# Fitting a helical minibinder to a TPR repeat protein

A surface that mixes hydrocarbon with charge asks two things of a partner. Its nonpolar side chains must be covered closely enough to displace water, while its charged groups must stay solvated or find a counterpart. The site considered here, on a TPR repeat-containing protein from Catenulispora, posed that problem to a 69-residue minibinder.

Target sequence: MGLDFRTDPETLREIVDDPAALAARIHTLAALDMDEHPEARSEYATLLRIAGRLDDAALEAELTLAAADLAGDLRRMVRATLLVGHVRQYRGEWDQADTMFHRAEKLALYLKDDRLVAAAAHHSGRSFYDQGKHVEAALRFRLALEIDTRIGSPKVSAVWEAFEAAMAKL

Starting binder sequence: MSDYLKELFKVASEKQREYLEKIEVGLEKVKDDPELEKLLIELAEDLAVDDPEELEKIKKKAAEKAFGK

Structures and effects on binding were all computed, with each verdict resting on how a model rated the interface rather than on measurement.

The target presented nonpolar V135, L139, F163, M167 and A168 among charged E136, R142, E146 and E164, all on helices, with L170 in a loop at the chain's end. The binder met them with its second helix (K15, Y19, K22, I23, K29) and third helix (L36, L39, L40, L43, D46, L47). Each design added a set of swaps to the reference, the best binder so far, and was compared with it. Swaps always refer to binder residues.

## Design 1: I23V+L36D+L43F

Predicted affinity was much lower with I23V+L36D+L43F. Binder I23 had rested on target M167, L36 on E136, and L43 on L139 and R142. No reliable pose emerged, so explanations are inferences: valine shortened one contact, phenylalanine enlarged another, and aspartate may have repelled E136.

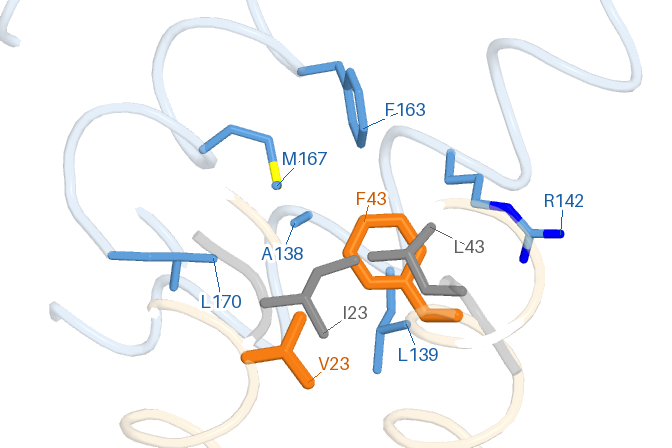
L43F and I23V near target L139, R142, F163 and M167, with old side chains gray, new ones orange and target residues blue. In every panel, a dashed line is a polar contact in that particular model; the description keeps to bonds found in a majority of the models.

## Design 2: L36K+L43E+D46K

L36K+L43E+D46K was predicted to be severely damaging, and the binder could not be placed with confidence. Two packing leucines became charged, while the acid paired with target R142 became a base. Any attraction of K36 to target E136, or E43 to R142, apparently failed to compensate.

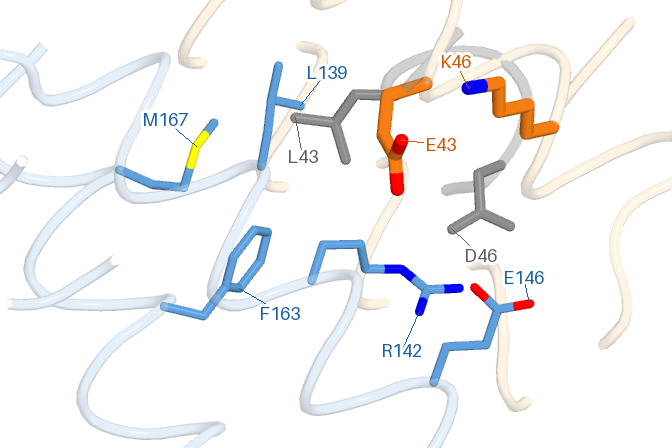
L43E and D46K beside target L139, R142 and E146.

## Design 3: Y19I+A44L+D46K

With Y19I+A44L+D46K, predicted affinity fell steeply and the pose was uncertain. Binder Y19 had covered target F163, E164 and M167 and hydrogen-bonded to E164; isoleucine has neither its ring nor its hydroxyl. D46K again removed the partner of target R142, whereas A44 had made no lasting contact.

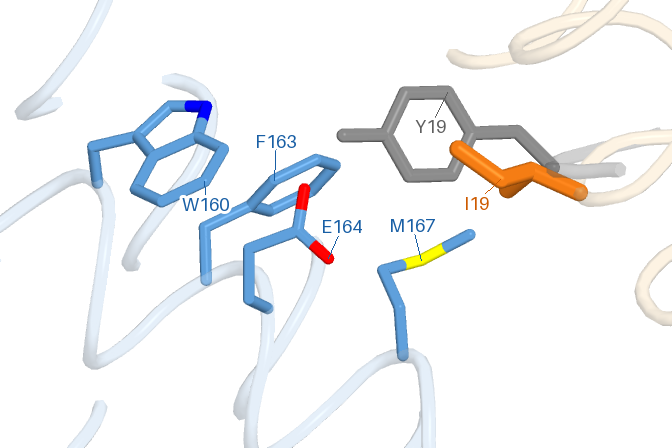
Y19I laid onto the reference pose, near target F163, E164 and M167.

## Design 4: L36M+L40K+D46E

L36M+L40K+D46E gave far lower predicted affinity, with no dependable binding geometry. Methionine kept a nonpolar chain at the position facing target E136, and glutamate kept the charge facing R142. The sharpest chemical change was lysine for the leucine on target V135, a plausible but unisolated cause.

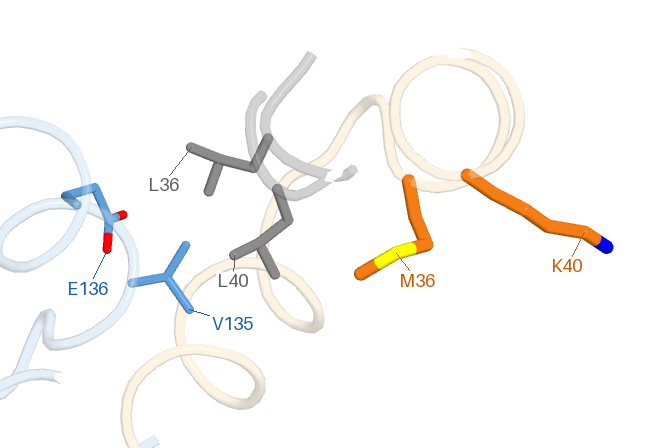
L36M and L40K superimposed on the reference pose at target V135 and E136.

## Design 5: I23Q+V30W

The pair I23Q+V30W was predicted to be damaging, though less so than the preceding sets. Glutamine replaced the hydrocarbon on target M167 with a polar amide, and tryptophan added bulk where V30 had only grazed V135. Either could explain why the model found no convincing placement.

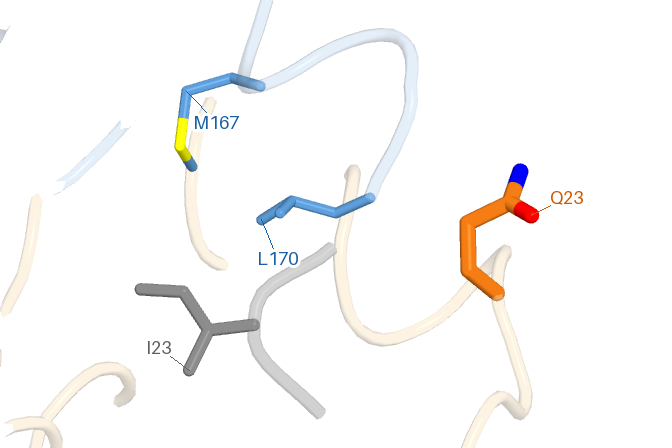
I23Q overlaid on the reference pose, with target M167 and L170.

## Design 6: K22F+L39Y+D46H

Predicted affinity dropped sharply for K22F+L39Y+D46H, whose pose was unresolved. Binder K22 had lain along target M167, A168 and L170, and L39 against L139. Rigid aromatic rings may have fitted these places poorly, and histidine could not supply the negative charge that had paired with target R142.

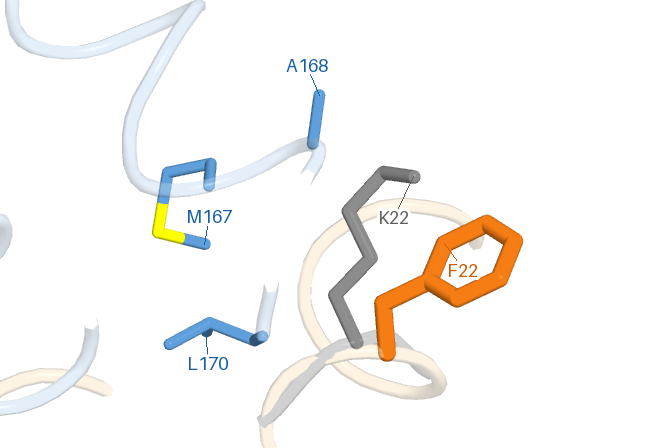
K22F placed on the reference pose beside target M167, A168 and L170.

## Design 7: I23K+D46K+L47E

A large loss of predicted affinity followed I23K+D46K+L47E. Charges replaced the nonpolar side chains on target M167 and F163, and the acid facing R142 was reversed. Burying unpaired charge is costly, which offers a likely explanation, although there was no trustworthy complex to inspect.

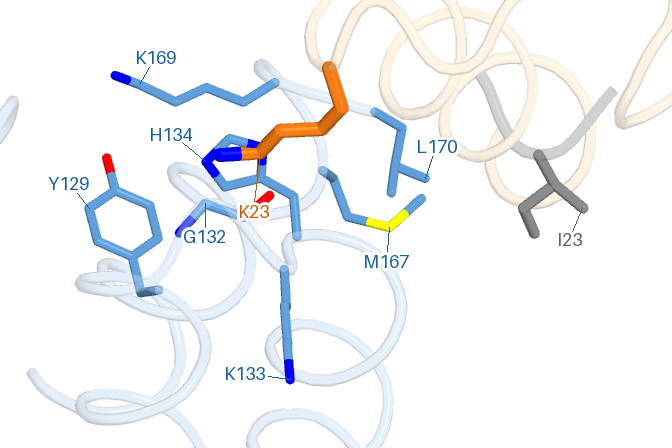
I23K laid onto the reference pose, with target H134, M167, K169 and L170.

## Design 8: K29F+L40A

K29F+L40A was predicted to be strongly damaging and left the docking uncertain. Binder K29 had touched target L170 and hydrogen-bonded to its backbone, a bond the phenylalanine side chain cannot make. Alanine removed most of the side chain covering target V135, possibly leaving a gap.

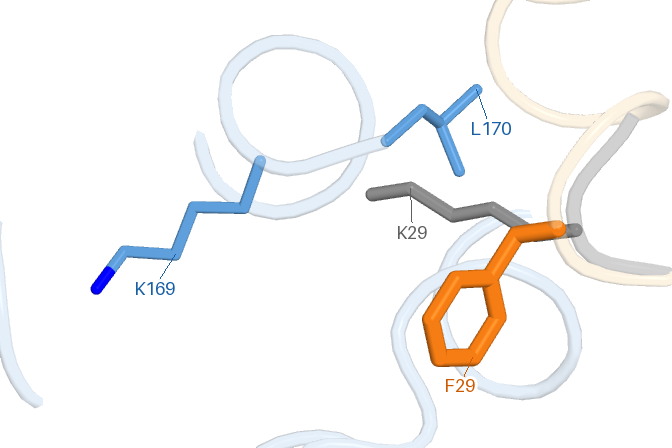
K29F superimposed on the reference pose near target K169 and L170.

## Design 9: L39Q+D46E

Predicted affinity was higher with L39Q+D46E. Binder Q39 still lay against target L139, so this contact did not require leucine. E46 retained the salt bridge to target R142, although it also approached the like charge of E146. Glutamate's longer reach or glutamine's easier solvation may have helped, but the contacts did not distinguish them. This design became the reference.

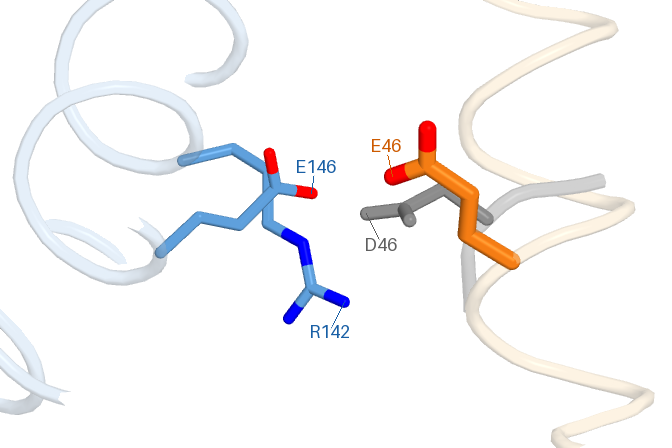
D46E with target R142 and E146.

## Design 10: K15N+K29D+V30H

K15N+K29D+V30H lowered predicted affinity greatly, and no clear pose remained. Asparagine could not reproduce binder K15's salt bridge to target E164, and the aspartate side chain could not donate K29's hydrogen bond to the L170 backbone. Histidine also put a polar ring where V30 now packed against target V135.

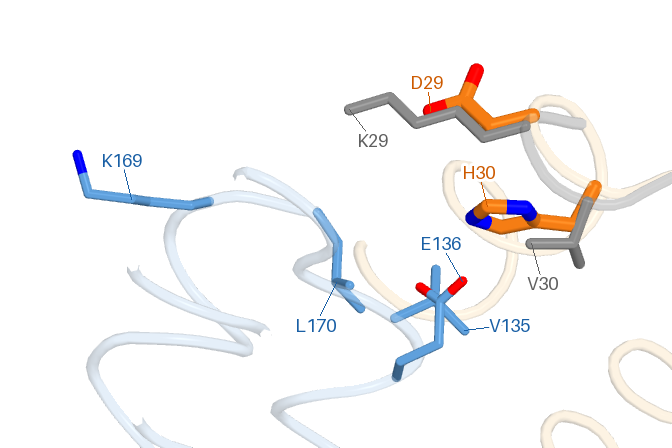
K29D and V30H overlaid on the reference pose, with target V135, E136, K169 and L170.

## Design 11: I23W+L36H

For I23W+L36H, predicted affinity was far lower and the binder's position doubtful. Rings replaced the aliphatic side chains on target M167 and E136. Since tryptophan is itself hydrophobic, any penalty at position 23 probably concerned shape, though the histidine could equally have been responsible.

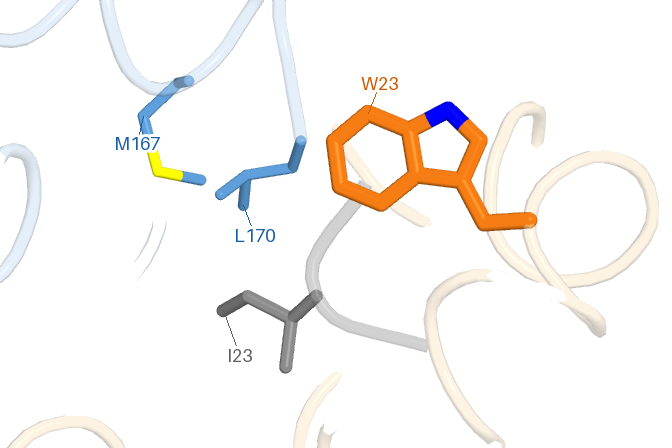
I23W placed on the reference pose next to target M167 and L170.

## Design 12: L36I+Q39R

L36I+Q39R was predicted to be damaging. Binder I36 touched target V135 instead of E136, and binder V30 lost its own contact with V135. R39 still packed on target L139 but brought positive charge near R140. Both the rearranged packing and this repulsion were plausible costs.

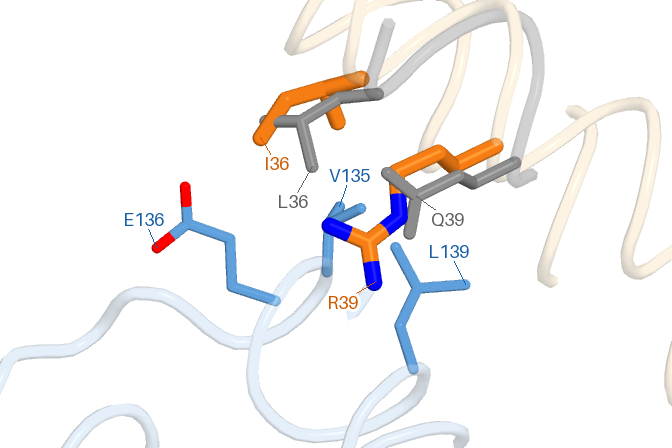
L36I and Q39R facing target V135, E136 and L139.

## Design 13: Y19R+G26L+E46K

Predicted affinity was much lower for Y19R+G26L+E46K, with no credible pose. Arginine might have paired with target E164, but it sacrificed the aromatic ring on F163 and M167. Leucine added bulk where glycine had just brushed target V135, and lysine traded attraction to R142 for possible repulsion.

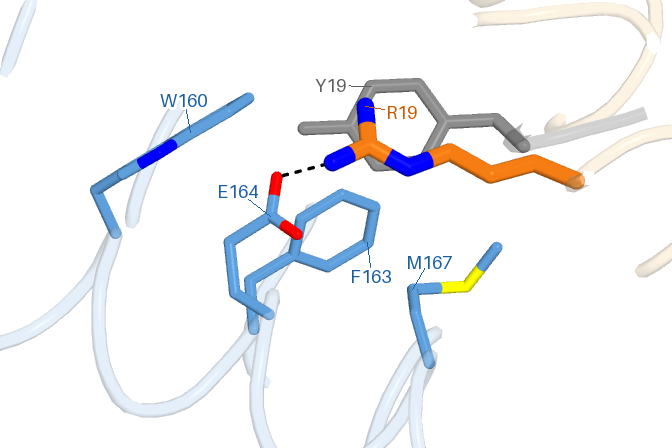
Y19R among target W160, F163, E164 and M167.

## Design 14: V11G+V25K

V11G+V25K was predicted to be advantageous. Binder V25 had scarcely reached target L170, whereas K25 packed against it; lysine's long stem can cover a nonpolar group while its charge stays in water. Binder K29 shifted its backbone hydrogen bond from target L170 to K169. Loop position 11 made no persistent contact before or after, though an indirect effect remained possible. Both swaps entered the reference.

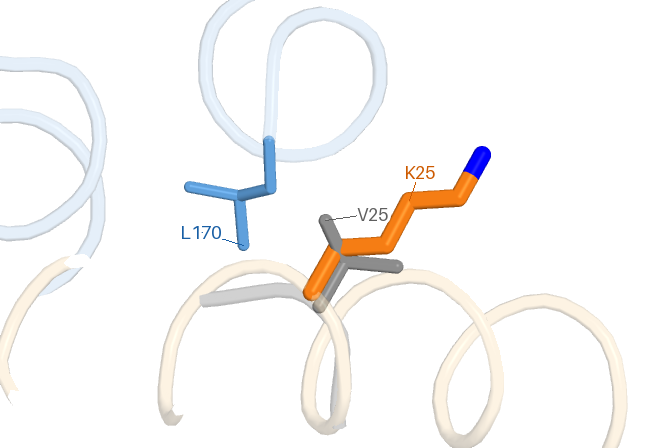
V25K beside target L170.

## Design 15: K22R+K29V+I58A

Predicted affinity rose with K22R+K29V+I58A. Binder R22 preserved lysine's packing on target M167, A168 and L170 and the hydrogen bond it by then made to the A168 backbone. It also bonded to the L170 backbone, as suits a guanidinium group with several donors.

V29 gave up the bond to target K169, showing that it was dispensable here, and position 58 remained without steady contact. Arginine was the likeliest contributor, although it was not tested alone. All three swaps were carried forward.

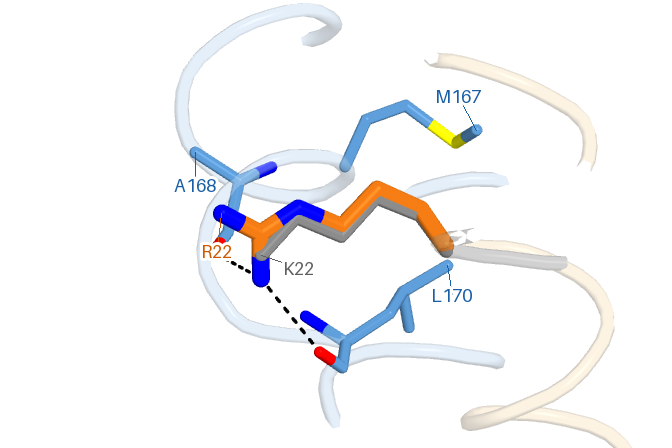
K22R against target M167, A168 and L170.

## Design 16: Y19E+V30M

Y19E+V30M was predicted to be highly damaging, and the complex was poorly defined. Glutamate removed the ring covering target F163 and M167 and replaced a hydrogen-bond donor to E164 with a like charge. Methionine lengthened the side chain at target V135 and may have added to the loss.

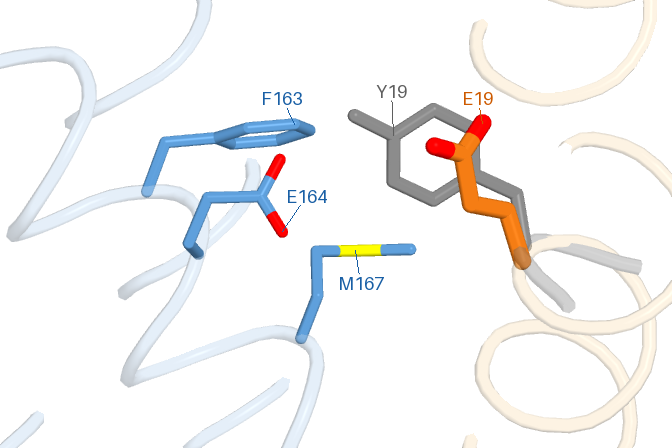
Y19E laid onto the reference pose, with target F163, E164 and M167.

## Design 17: R22N+L43F

With R22N+L43F, predicted affinity was far lower. The shorter N22 still touched target M167 and L170, but lost A168 and exchanged arginine's backbone bonds for a bond to the M167 backbone. F43 kept leucine's contacts with target L139, R142 and F163 and also reached M167. Broader contact thus did not ensure a better prediction: the ring may have crowded the site, or any benefit was outweighed at position 22.

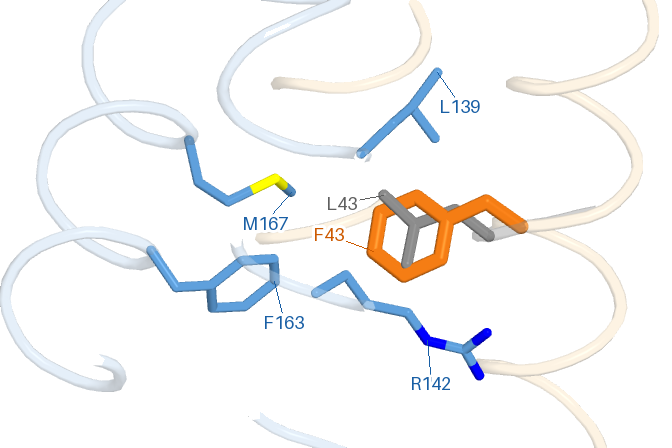
L43F among target L139, R142, F163 and M167.

## Design 18: R22Q+G26R+L43Q

R22Q+G26R+L43Q brought a steep fall in predicted affinity and no secure placement. Glutamine offered less reach than arginine toward the backbone of target A168 and L170. G26R introduced a large cation near target V135 and L170, while L43Q put an amide against L139 and F163, where it probably fitted poorly.

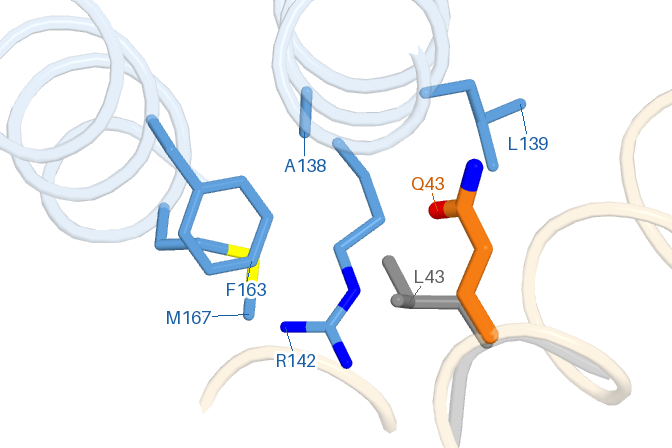
L43Q superimposed on the reference pose near target L139, R142, F163 and M167.

## Design 19: R22P+E46R

Predicted affinity was lower with R22P+E46R. Proline, which also tends to distort helices, retained only the packing on target L170 and lost the backbone hydrogen bonds. In the reference, binder E46 no longer paired with target R142 but still lay near E146; R46 turned that like-charge approach into a salt bridge. Binder K15, however, lost its bridge to target E164. The new ion pair apparently did not offset these losses.

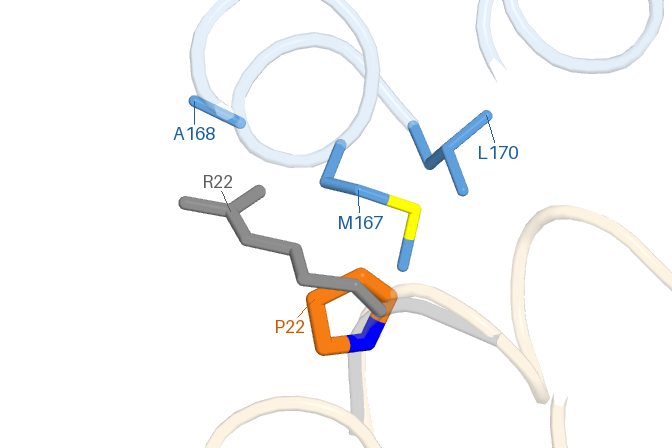
R22P beside target M167, A168 and L170.

## The resulting binder

The best overall was design 15, carrying V11G+K22R+V25K+K29V+L39Q+D46E+I58A. Its predicted affinity was far higher than that of the starting binder, and its interface was modelled with confidence.

Final binder sequence: MSDYLKELFKGASEKQREYLERIEKGLEVVKDDPELEKQLIELAEELAVDDPEELEKAKKKAAEKAFGK

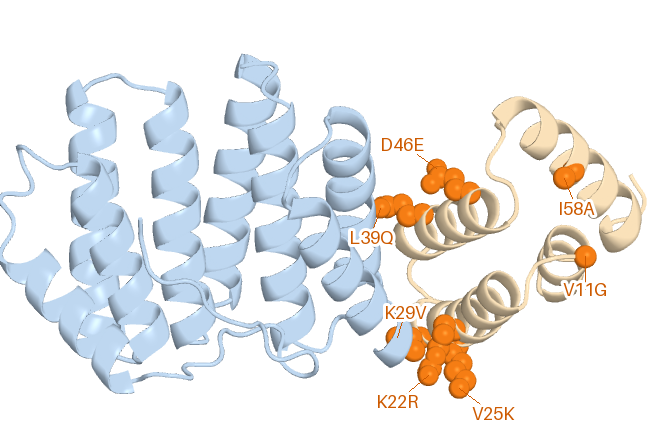
The whole final complex, with the target pale blue, the binder pale orange and side chains that differ from the start as orange spheres.

## What this target wants from a binder

The predictions favored a closely fitted nonpolar core: binder Y19 over target F163 and M167 with its hydroxyl bonded to E164, I23 on M167, L43 against L139, R142 and F163, V30 and L40 on V135, and L36 against E136. Every design altering these positions had lower predicted affinity, although swaps always came in groups and individual requirements remain inferred.

Around that core, the predictions favored long polar side chains: binder K15 paired with target E164, R22 bonded to the backbone of A168 and L170, K25 lying on L170, and neutral Q39 on L139. Position 29 accepted valine. Glutamate was retained at position 46, but its ideal charge remained unsettled, since it lay between target R142 and E146 and ended without a salt bridge.

The predictions argued against charged, polar or resized replacements in the core, bulk at binder G26, shorter side chains or proline at position 22, and positive charge at position 39, near target R140.